How does a small protein grip the exposed edge of a β-sheet? The backbone there offers hydrogen bonds, while the side chains around it mix greasy surfaces with charges of both signs. That is the problem at this site on a polyphosphate polymerase domain-containing protein from Bacteroidota. Every structure and change in binding described here is computed, and none is measured.

Target sequence: MRYERKYRIEDASWREVEAAVLRVPLSFQTSYPDRTVNSIYLDSSDLEALQDNLSGIANRIKYRIRWYGKDLKNVKKPSLEKKIRLNQLGTKEHFAMPDFHIEKGFDLTDFILKNSSVGMTLQPVVLVQYVRSYYESFDKKVRATIDRELTYFHFQGSLFFENKKVEDEAVILEIKYAAELDGQLDGVFQNLPFRLGKNSKFVAGMFGHYY

Starting 94-residue minibinder: MEEYYTEEELKEILEVMEELKEYLSEKVEEKIKEKEKKYGKFEVLDVNHYLQHEAVDDDNILVSVELEVEILNKKTFEFENISEKASVIIPRKR

A model of the two together, with the target as the first chain:
Amino acid sequence: MRYERKYRIEDASWREVEAAVLRVPLSFQTSYPDRTVNSIYLDSSDLEALQDNLSGIANRIKYRIRWYGKDLKNVKKPSLEKKIRLNQLGTKEHFAMPDFHIEKGFDLTDFILKNSSVGMTLQPVVLVQYVRSYYESFDKKVRATIDRELTYFHFQGSLFFENKKVEDEAVILEIKYAAELDGQLDGVFQNLPFRLGKNSKFVAGMFGHYY
Amino acid sequence: MEEYYTEEELKEILEVMEELKEYLSEKVEEKIKEKEKKYGKFEVLDVNHYLQHEAVDDDNILVSVELEVEILNKKTFEFENISEKASVIIPRKR
């Protein structure tokens, strides 16, 4: 079993968070180049999937379109991702999709239906963009990511408007390690000099839309 | 649309992808069992299927699946990845 801990940090810059992670006595090093991550979260016309996530139901299916790079509307090498969580096992399918452009007249729901095996109508809800940095402890027992520059765009149909972006100044720190190591590691990351909160990018995007 | 696959082609691509996923799952399970003989018990943490297709010429579609599995060594608590890949060529149907 693996512990996966996500922390929302609102009182520090990402550089301060990075510095704090690198000072932890686990000899963290960068493990992958930084990249800009884009995710369009998809939902059915029924909001049942969102309510299931808020209720903490362990078995979930989530859909998103993901691509990398700063371009929000000229989408290159997108992947339709289906995430299935069954108890503690996470399964993802990454289905390669054709390139597309988000512009007036484009129908993203129809595009998904014509280019994938999804048996339901999926509506785009929110586009989330952030920059992710990747770290691994020297002994390869702990992995960390830092997400920064979080930006949200709410869809109206298949379009979103850049002048209606929502910027989130929080930094998201994610830590993964074997559950057996929690006795050694739990306090290490909870004693970081920041206020640590819970976060879900899907839930944060949805509540930002409501508020 | 000639830039996209027909509905019939997409259906066949998806069927081949499911067959490849099953085949690769068996290969990864065998790989884990062989590692366990030498290195002790492993736990499967994450399963990722990468599903790709591309027209390799006017008449042929390459369908590719990669299965990447993250495993945990229960003695060392180190993360490892096991990856297997398979491809099949199917004809265009236009």
């Amino acid at each position: 079993m693996r512990y996966e801990r996500k922390y929302r940090i609102e009182d520090a810059s990402w550089r301060e968070v990075e510095a704090a992670v690198l000072r932890v006595p686990l000899s963290f090093q960068t493990s992958y180049p930084d990249r800009t991550v884009n995710s369009i979260y998809l939902d059915s016309s029924d909001l049942e999937a969102l309510q299931d996530n808020l209720s903490g139901i362990a078995n979930r299916i989530k859909y998103r379109i993901r691509w990398y790079g700063k371009d929000l509307k000229n989408v290159k090498k997108p992947s339709l991702e289906k995430k299935i969580r069954l108890n503690q096992l996470g399964t993802k399918e990454h289905f390669a999709m054709p390139d597309f452009h988000i512009e007036k007249g484009f129908d993203l729901t129809d595009f998904i239906l014509k280019n994938s095996s999804v048996g339901m109508t999926l509506q785009p809800v929110v586009l989330v963009q952030y920059v992710r940095s990747y770290y691994e402890s020297f002994d390869k027992k702990v992995r960390a990511t830092i997400d920064r520059e979080l930006t949200y765009f709410h869809f109206q149909g298949s379009l979103f408007f850049e002048n209606k972006k929502v910027e989130d100044e929080a930094v998201i720190l994610e830590i993964k390690y074997a559950a057996e190591l929690d006795g050694q590691l739990d306090g290490v990351f909870q004693n970081l000099p920041f206020r640590l909160g819970k976060n879900s990018k899907f839930v944060a995007g949805m509540f930002g839309h409501y508020y | 649309m000639e830039e996209y696959y027909t509905e019939e082609e997409l259906k066949e691509i998806l069927e081949v992808m499911e067959e490849l996923k099953e085949y690769l799952s068996e290969k990864v399970e065998e790989k884990i069992k062989e590692k366990e003989k030498k290195y002790g018990k492993f736990e499967v943490l994450d399963v990722n299927h990468y599903l790709q297709h591309e027209a390799v010429d006017d008449d042929n579609i390459l369908v590719s699946v990669e299965l990447e599995v993250e495993i945990l060594n229960k003695k060392t608590f180190e993360f490892e990845n096991i990856s297997e890949k398979a491809s099949v060529i199917i004809p265009r149907k236009r």

The binder pairs its first strand with the target's Gly90 to Ala96, rests its first helix against the target's Phe95, and brings its other strands toward the target's Arg2, Lys141 and Ala178. Each candidate is made from the best design so far, the template, and compared with it. Substitutions are always in the binder.

What does Val47Thr + Glu78Lys do? Predicted affinity is essentially unchanged, and the template stays. Threonine, shaped much like valine, keeps the first strand's backbone bonds to the target's Gly90 and Lys92 and its contact with Thr91. On the third strand, lysine lies against the target's Lys141 as glutamate did, which suggests that charge matters little at 78.

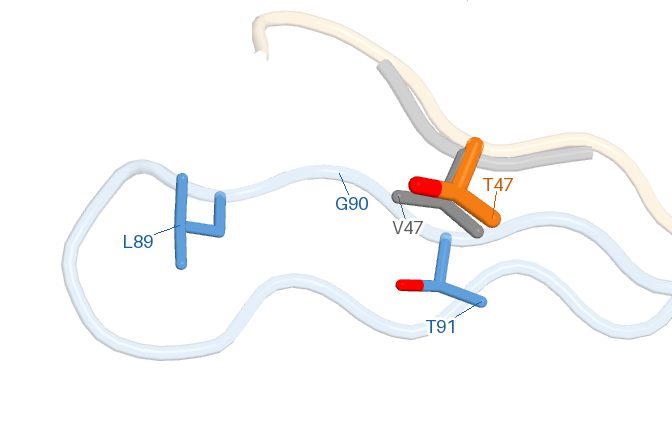
Val47Thr near the target's Leu89, Gly90 and Thr91, with the old side chain gray, the new one orange and target residues blue. Here and below, any dashes link polar atoms that lie close in one sampled model; the text counts only contacts that most of the models share.

How does Asn48Asp + His49Phe + Glu78Gln fare? It scores above the template and replaces it, carrying all three substitutions forward. Asp48 retains the hydrogen bond to the target's His94. Phe49 keeps histidine's backbone pairing and its contact with the target's Glu93, and the larger, greasier ring also reaches Thr91. Gln78 adds a hydrogen bond to the backbone of the target's Asp139. Either addition could help, but neither is isolated.

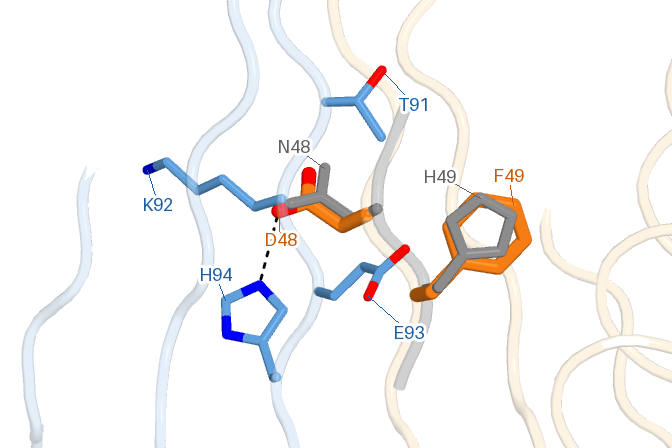
His49Phe and Asn48Asp beside the target's Thr91, Lys92, Glu93 and His94.

What follows from Leu45Phe + Lys74Tyr? The pair is predicted to weaken binding. Phe45, on the first strand, touches the target's Met1 as well as Arg2, while Tyr74, in a loop, turns a salt bridge with the target's Glu180 into plain contact. Farther off, the binder's Leu14 and His53 lose the target's Phe95, and Gln52 loses Ala96, so the cost may lie in how the whole binder sits.

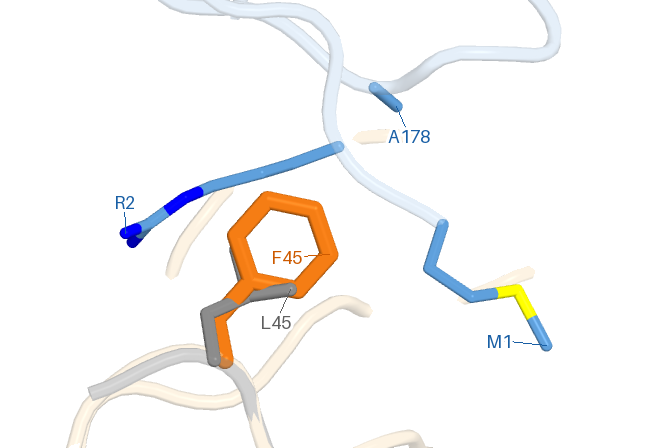
Leu45Phe with the target's Met1, Arg2 and Ala178.

And Asp46Asn + Phe77Asp? Predicted affinity is far lower. Neutral Asn46 makes a hydrogen bond to the target's Arg2 where aspartate made a salt bridge. On the third strand, Phe77 covers the target's Ala178, Glu180 and Leu181; aspartate still meets the two nonpolar residues but puts a negative charge beside Glu180. Both changes plausibly worsen the electrostatics.

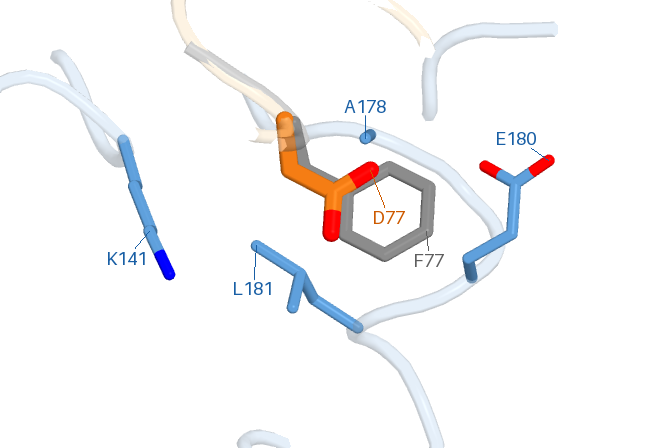
Phe77Asp among the target's Lys141, Ala178, Glu180 and Leu181.

Where does Val47Met + His53Ala + Phe77Gly lead? This candidate scores far below the template. Met47 maintains strand pairing but loses the target's Thr91. Ala53, farther along that strand, no longer holds Phe95, and Gly77, lacking a side chain, only grazes the target's Lys141 and Ala178. Some contacts appear elsewhere, but they evidently fail to make up for the lost packing.

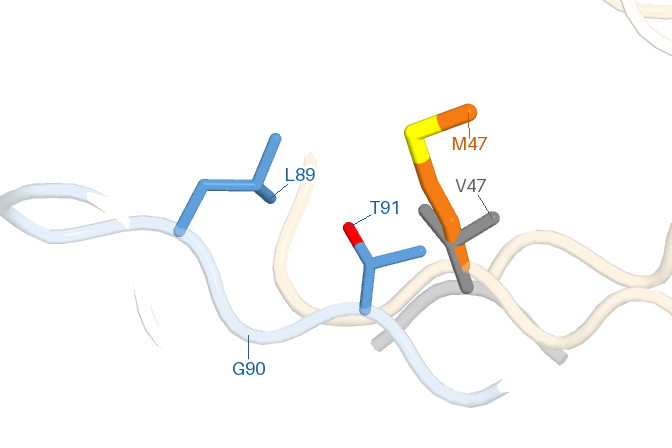
Val47Met beside the target's Leu89, Gly90 and Thr91.

What is the effect of Lys21Arg + Leu72Tyr? It is expected to hurt badly. Arg21, in the helix, preserves the salt bridge to the target's Glu93. Tyr72, on the second strand, stays against the target's Ala178 and adds hydrogen bonds to Glu180 and the Met1 backbone. Yet the binder's Phe79 loses its backbone bond to Lys140 and its contact with Lys176, and Glu43 approaches the like-charged Glu180. The bulkier ring may win its bonds by displacing its neighbors.

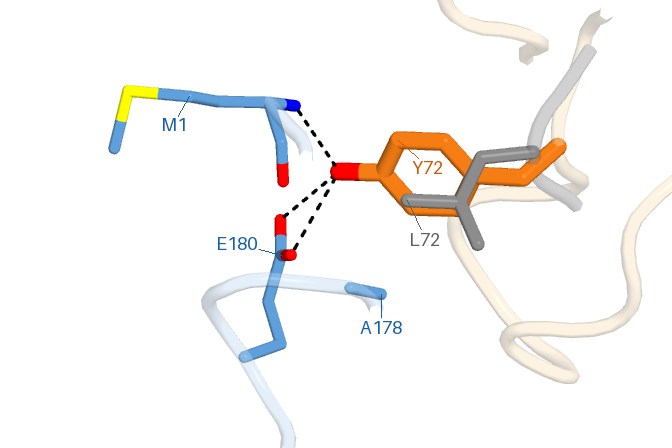
Leu72Tyr with the target's Met1, Ala178 and Glu180.

What happens with Glu43Tyr + Glu70Trp + Phe79Glu? The result is far inferior by the score. Tyr43, on the first strand, trades a hydrogen bond to the target's Met1 backbone for contact with Glu180. Trp70, on the second, gives up salt bridges to the target's Arg2 and Arg143. Phe79 nestles among the target's Arg2, Lys141, Arg143, Lys176 and Tyr177, whereas glutamate makes only a salt bridge to Arg2. Long basic side chains offer a ring both greasy stems and cationic tips, which a carboxylate probably cannot exploit as fully.

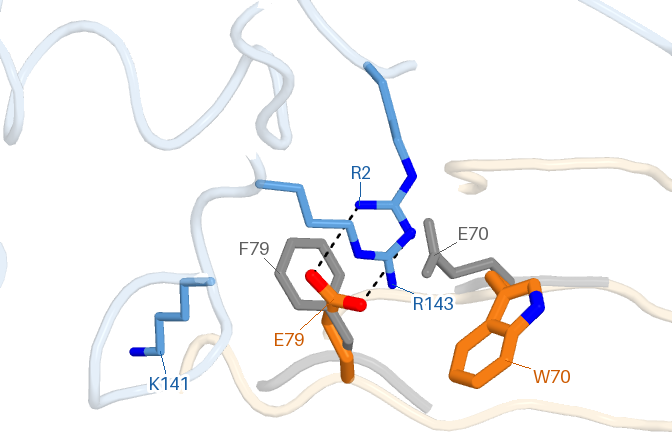
Phe79Glu and Glu70Trp near the target's Arg2, Lys141 and Arg143, with the old binder laid onto the new pose.

How about Tyr4Asp + Leu14Phe + Lys74Met? It scores level with the template, which is retained. Asp4, in a loop, lets go of the target's Asn115. Phe14, in the helix, adds the target's Ser116 to leucine's contacts with Phe95 and Ser117. Met74 gives up the salt bridge to Glu180. That bridge looks dispensable, unless the added packing offsets its loss.

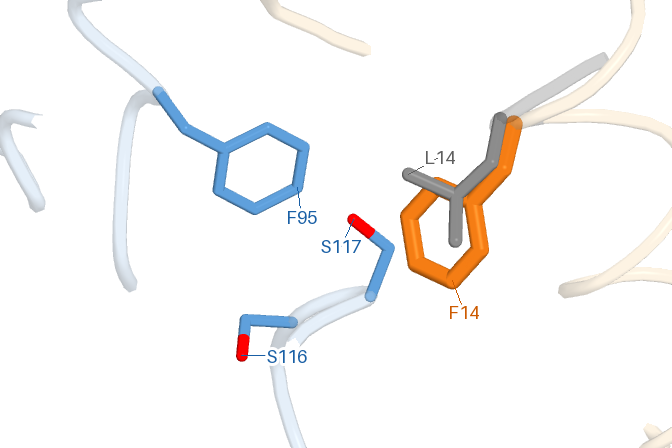
Leu14Phe against the target's Phe95, Ser116 and Ser117.

What comes of Val44Thr + Phe49Ser + Tyr50Gln, all on the first strand? They are predicted to weaken binding greatly. Thr44 skims the target's Leu89 as valine did, and Gln50 still lies against His94. Ser49 keeps the pairing and adds a hydrogen bond to the target's Lys92 backbone, but leaves Thr91 and Glu93 uncovered. The binder's Val47 also loses Thr91, and Asp48 its bond to His94. Backbone pairing seems to need side-chain packing around it.

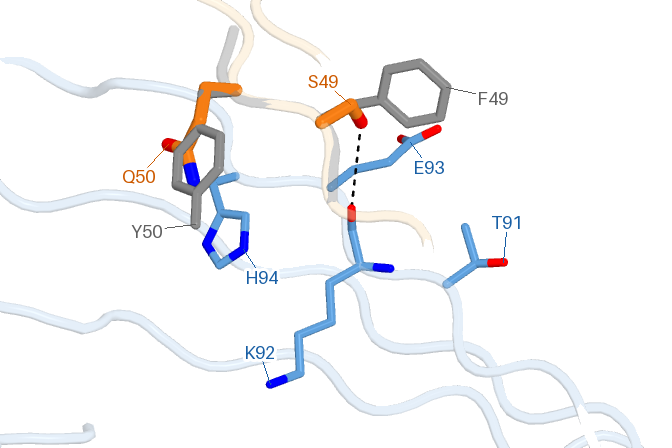
Phe49Ser and Tyr50Gln along the target's Thr91, Lys92, Glu93 and His94.

Does Asp48Glu + Leu51Phe change the prediction? Yes, it scores below the template. Glu48 holds the hydrogen bond to the target's His94 and also touches Lys92. Phe51 keeps its backbone bonds to His94 and Ala96 and spreads from Phe95 to Glu93. Meanwhile the helix's Leu14 and Met17 lose the target's Phe95, perhaps crowded out by the new ring.

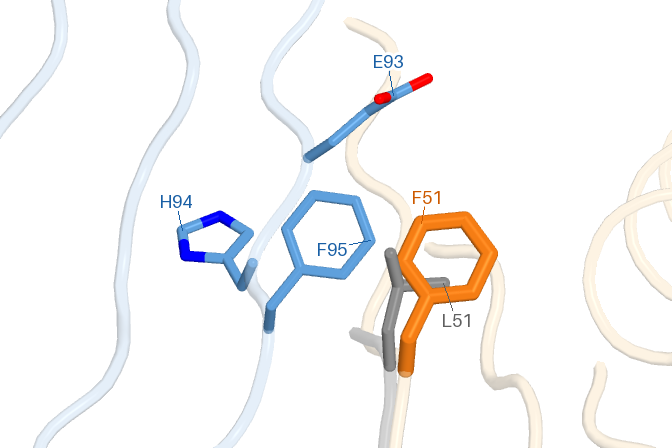
Leu51Phe beside the target's Glu93, His94 and Phe95.

What about Asp48Gly + Leu51Ile? Predicted affinity is lower. Gly48 forfeits the hydrogen bond to the target's His94, and glycine generally destabilizes strands. Ile51 reproduces leucine's backbone bonds and its contact with Phe95, although the binder's Leu14 and His53 slip off that ring. Glycine is the chemically likelier cause, but the pair cannot settle it.

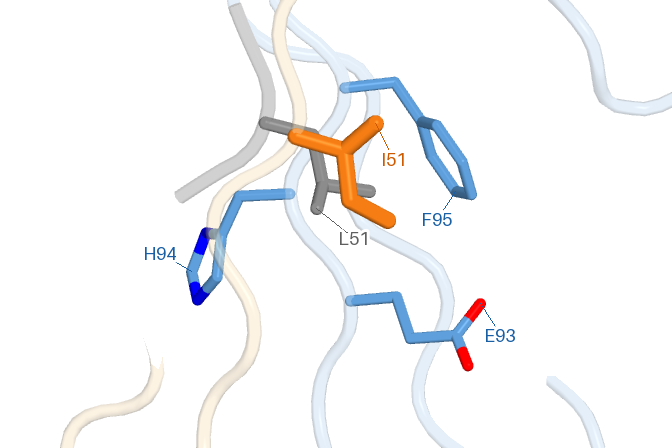
Leu51Ile beside the target's Glu93, His94 and Phe95.

How does the site respond to Val47Tyr + Phe79Asp? The candidate is far inferior by the score. Tyr47 keeps valine's contacts with the target's Thr91 and Lys92. Asp79 exchanges the ring's broad packing and the backbone bond to Lys140 for a salt bridge to the target's Lys141, and the pose shifts. As with glutamate here, matching the patch's charge appears a poor substitute for filling it.

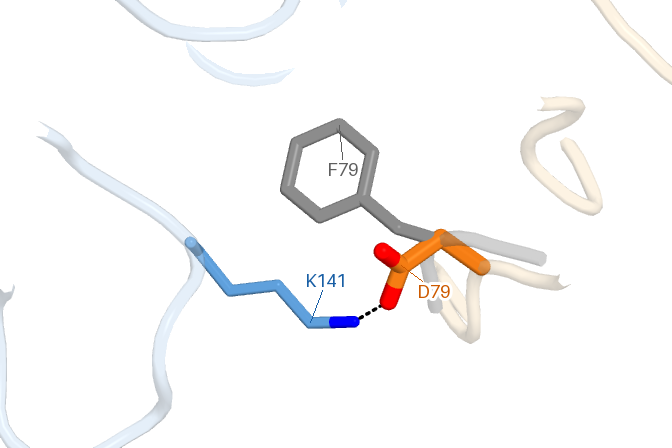
Phe79Asp and the target's Lys141, with the old binder laid onto the new pose.

What does Lys21Arg + Val44Met + Phe77Leu bring? It is expected to hurt. Arg21 again pairs with the target's Glu93, Met44 hardly reaches Leu89, and Leu77 meets the same Ala178, Glu180 and Leu181 as phenylalanine. The contacts do not explain the decline. It is smaller than in the candidates with aspartate or glycine at 77, consistent with a preference for nonpolar bulk, though the accompanying substitutions differ.

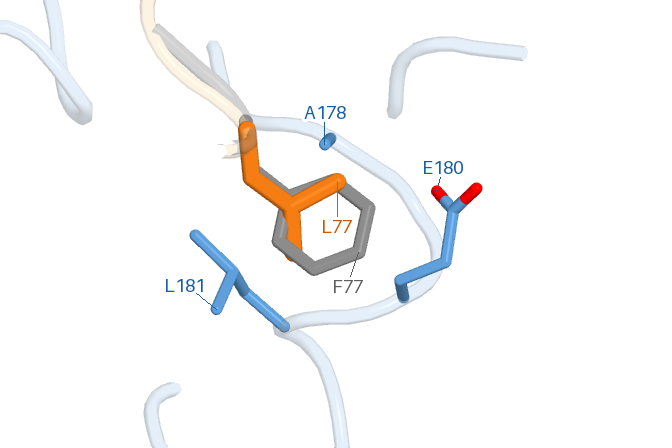
Phe77Leu against the target's Ala178, Glu180 and Leu181.

And Leu14Arg + Glu43Val + Tyr50Leu? It scores far below the template, and the binder cannot be placed reliably, so its new contacts are unknown. In the template, Leu14 lies against the target's Phe95 and Ser117, Glu43 bonds to the Met1 backbone, and Tyr50 covers His94. A charge in the greasy cluster around Phe95 could be disruptive, but that is conjecture.

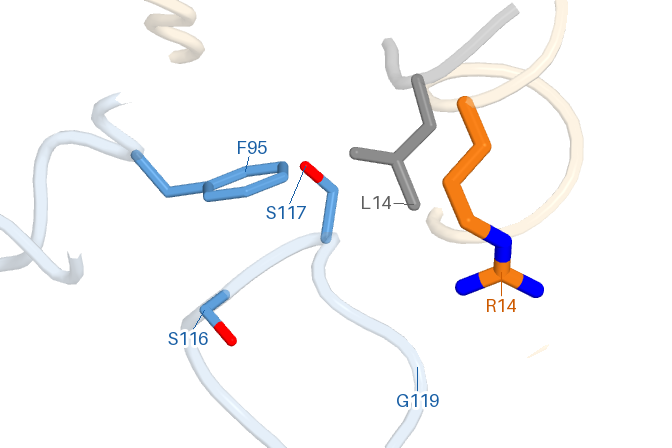
Leu14Arg with the target's Phe95, Ser116, Ser117 and Gly119.

What results from Leu51Ile + His53Pro? The pair is predicted to strengthen binding, and this candidate becomes the template. Ile51 preserves the backbone bonds to the target's His94 and Ala96, both new side chains touch Phe95, and the helix's Ile13 now joins them. Branched isoleucine suits a strand, and proline may stiffen the chain just beyond the paired stretch. Since Ile51 also appears in a lower-scoring candidate, its effect depends on its company or is outweighed there by Gly48.

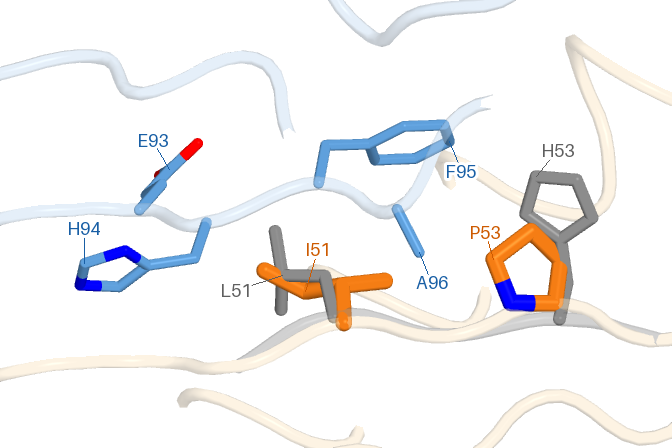
Leu51Ile and His53Pro along the target's Glu93, His94, Phe95 and Ala96.

The best design overall therefore carries Asn48Asp + His49Phe + Leu51Ile + His53Pro + Glu78Gln. Its predicted affinity is far higher than that of the starting design, and its interface is modelled with confidence.

Final sequence: MEEYYTEEELKEILEVMEELKEYLSEKVEEKIKEKEKKYGKFEVLDVDFYIQPEAVDDDNILVSVELEVEILNKKTFQFENISEKASVIIPRKR

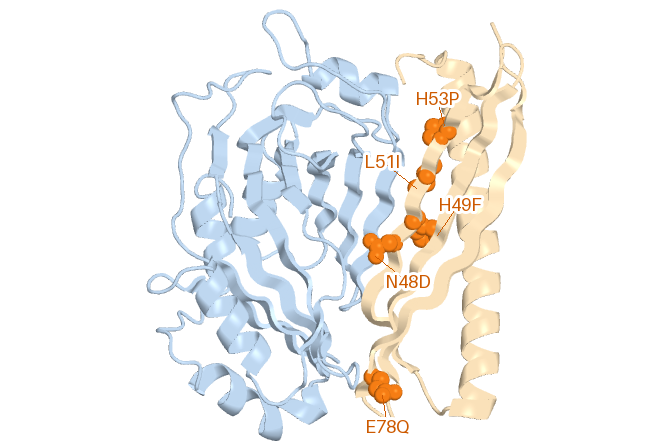
The whole final complex, with the target pale blue, the binder pale orange and side chains that differ from the start as orange spheres.

So what does this target want? The predictions favor a binder strand paired with the target's Gly90 to Ala96 and supported by side chains: valine or threonine at 47, a hydrogen-bonding aspartate at 48 and phenylalanine at 49. They favor a nonpolar cluster around the target's Phe95, built from binder positions 13, 14, 17, 51 and 53. On the third strand they favor phenylalanine at 77, over the target's Ala178 and Leu181, and at 79, among its basic side chains, with glutamine between them. The best design also keeps Asp46 and Glu70 paired with the target's arginines and Lys21 with its Glu93.

The predictions disfavor acids in place of either third-strand ring, very small residues at 48, 49 or 77, and larger rings at 45, 51 or 72, where new contacts come with losses elsewhere. Because the substitutions come in groups, each of these preferences is an inference, best supported at 77 and 79, where different replacements point the same way.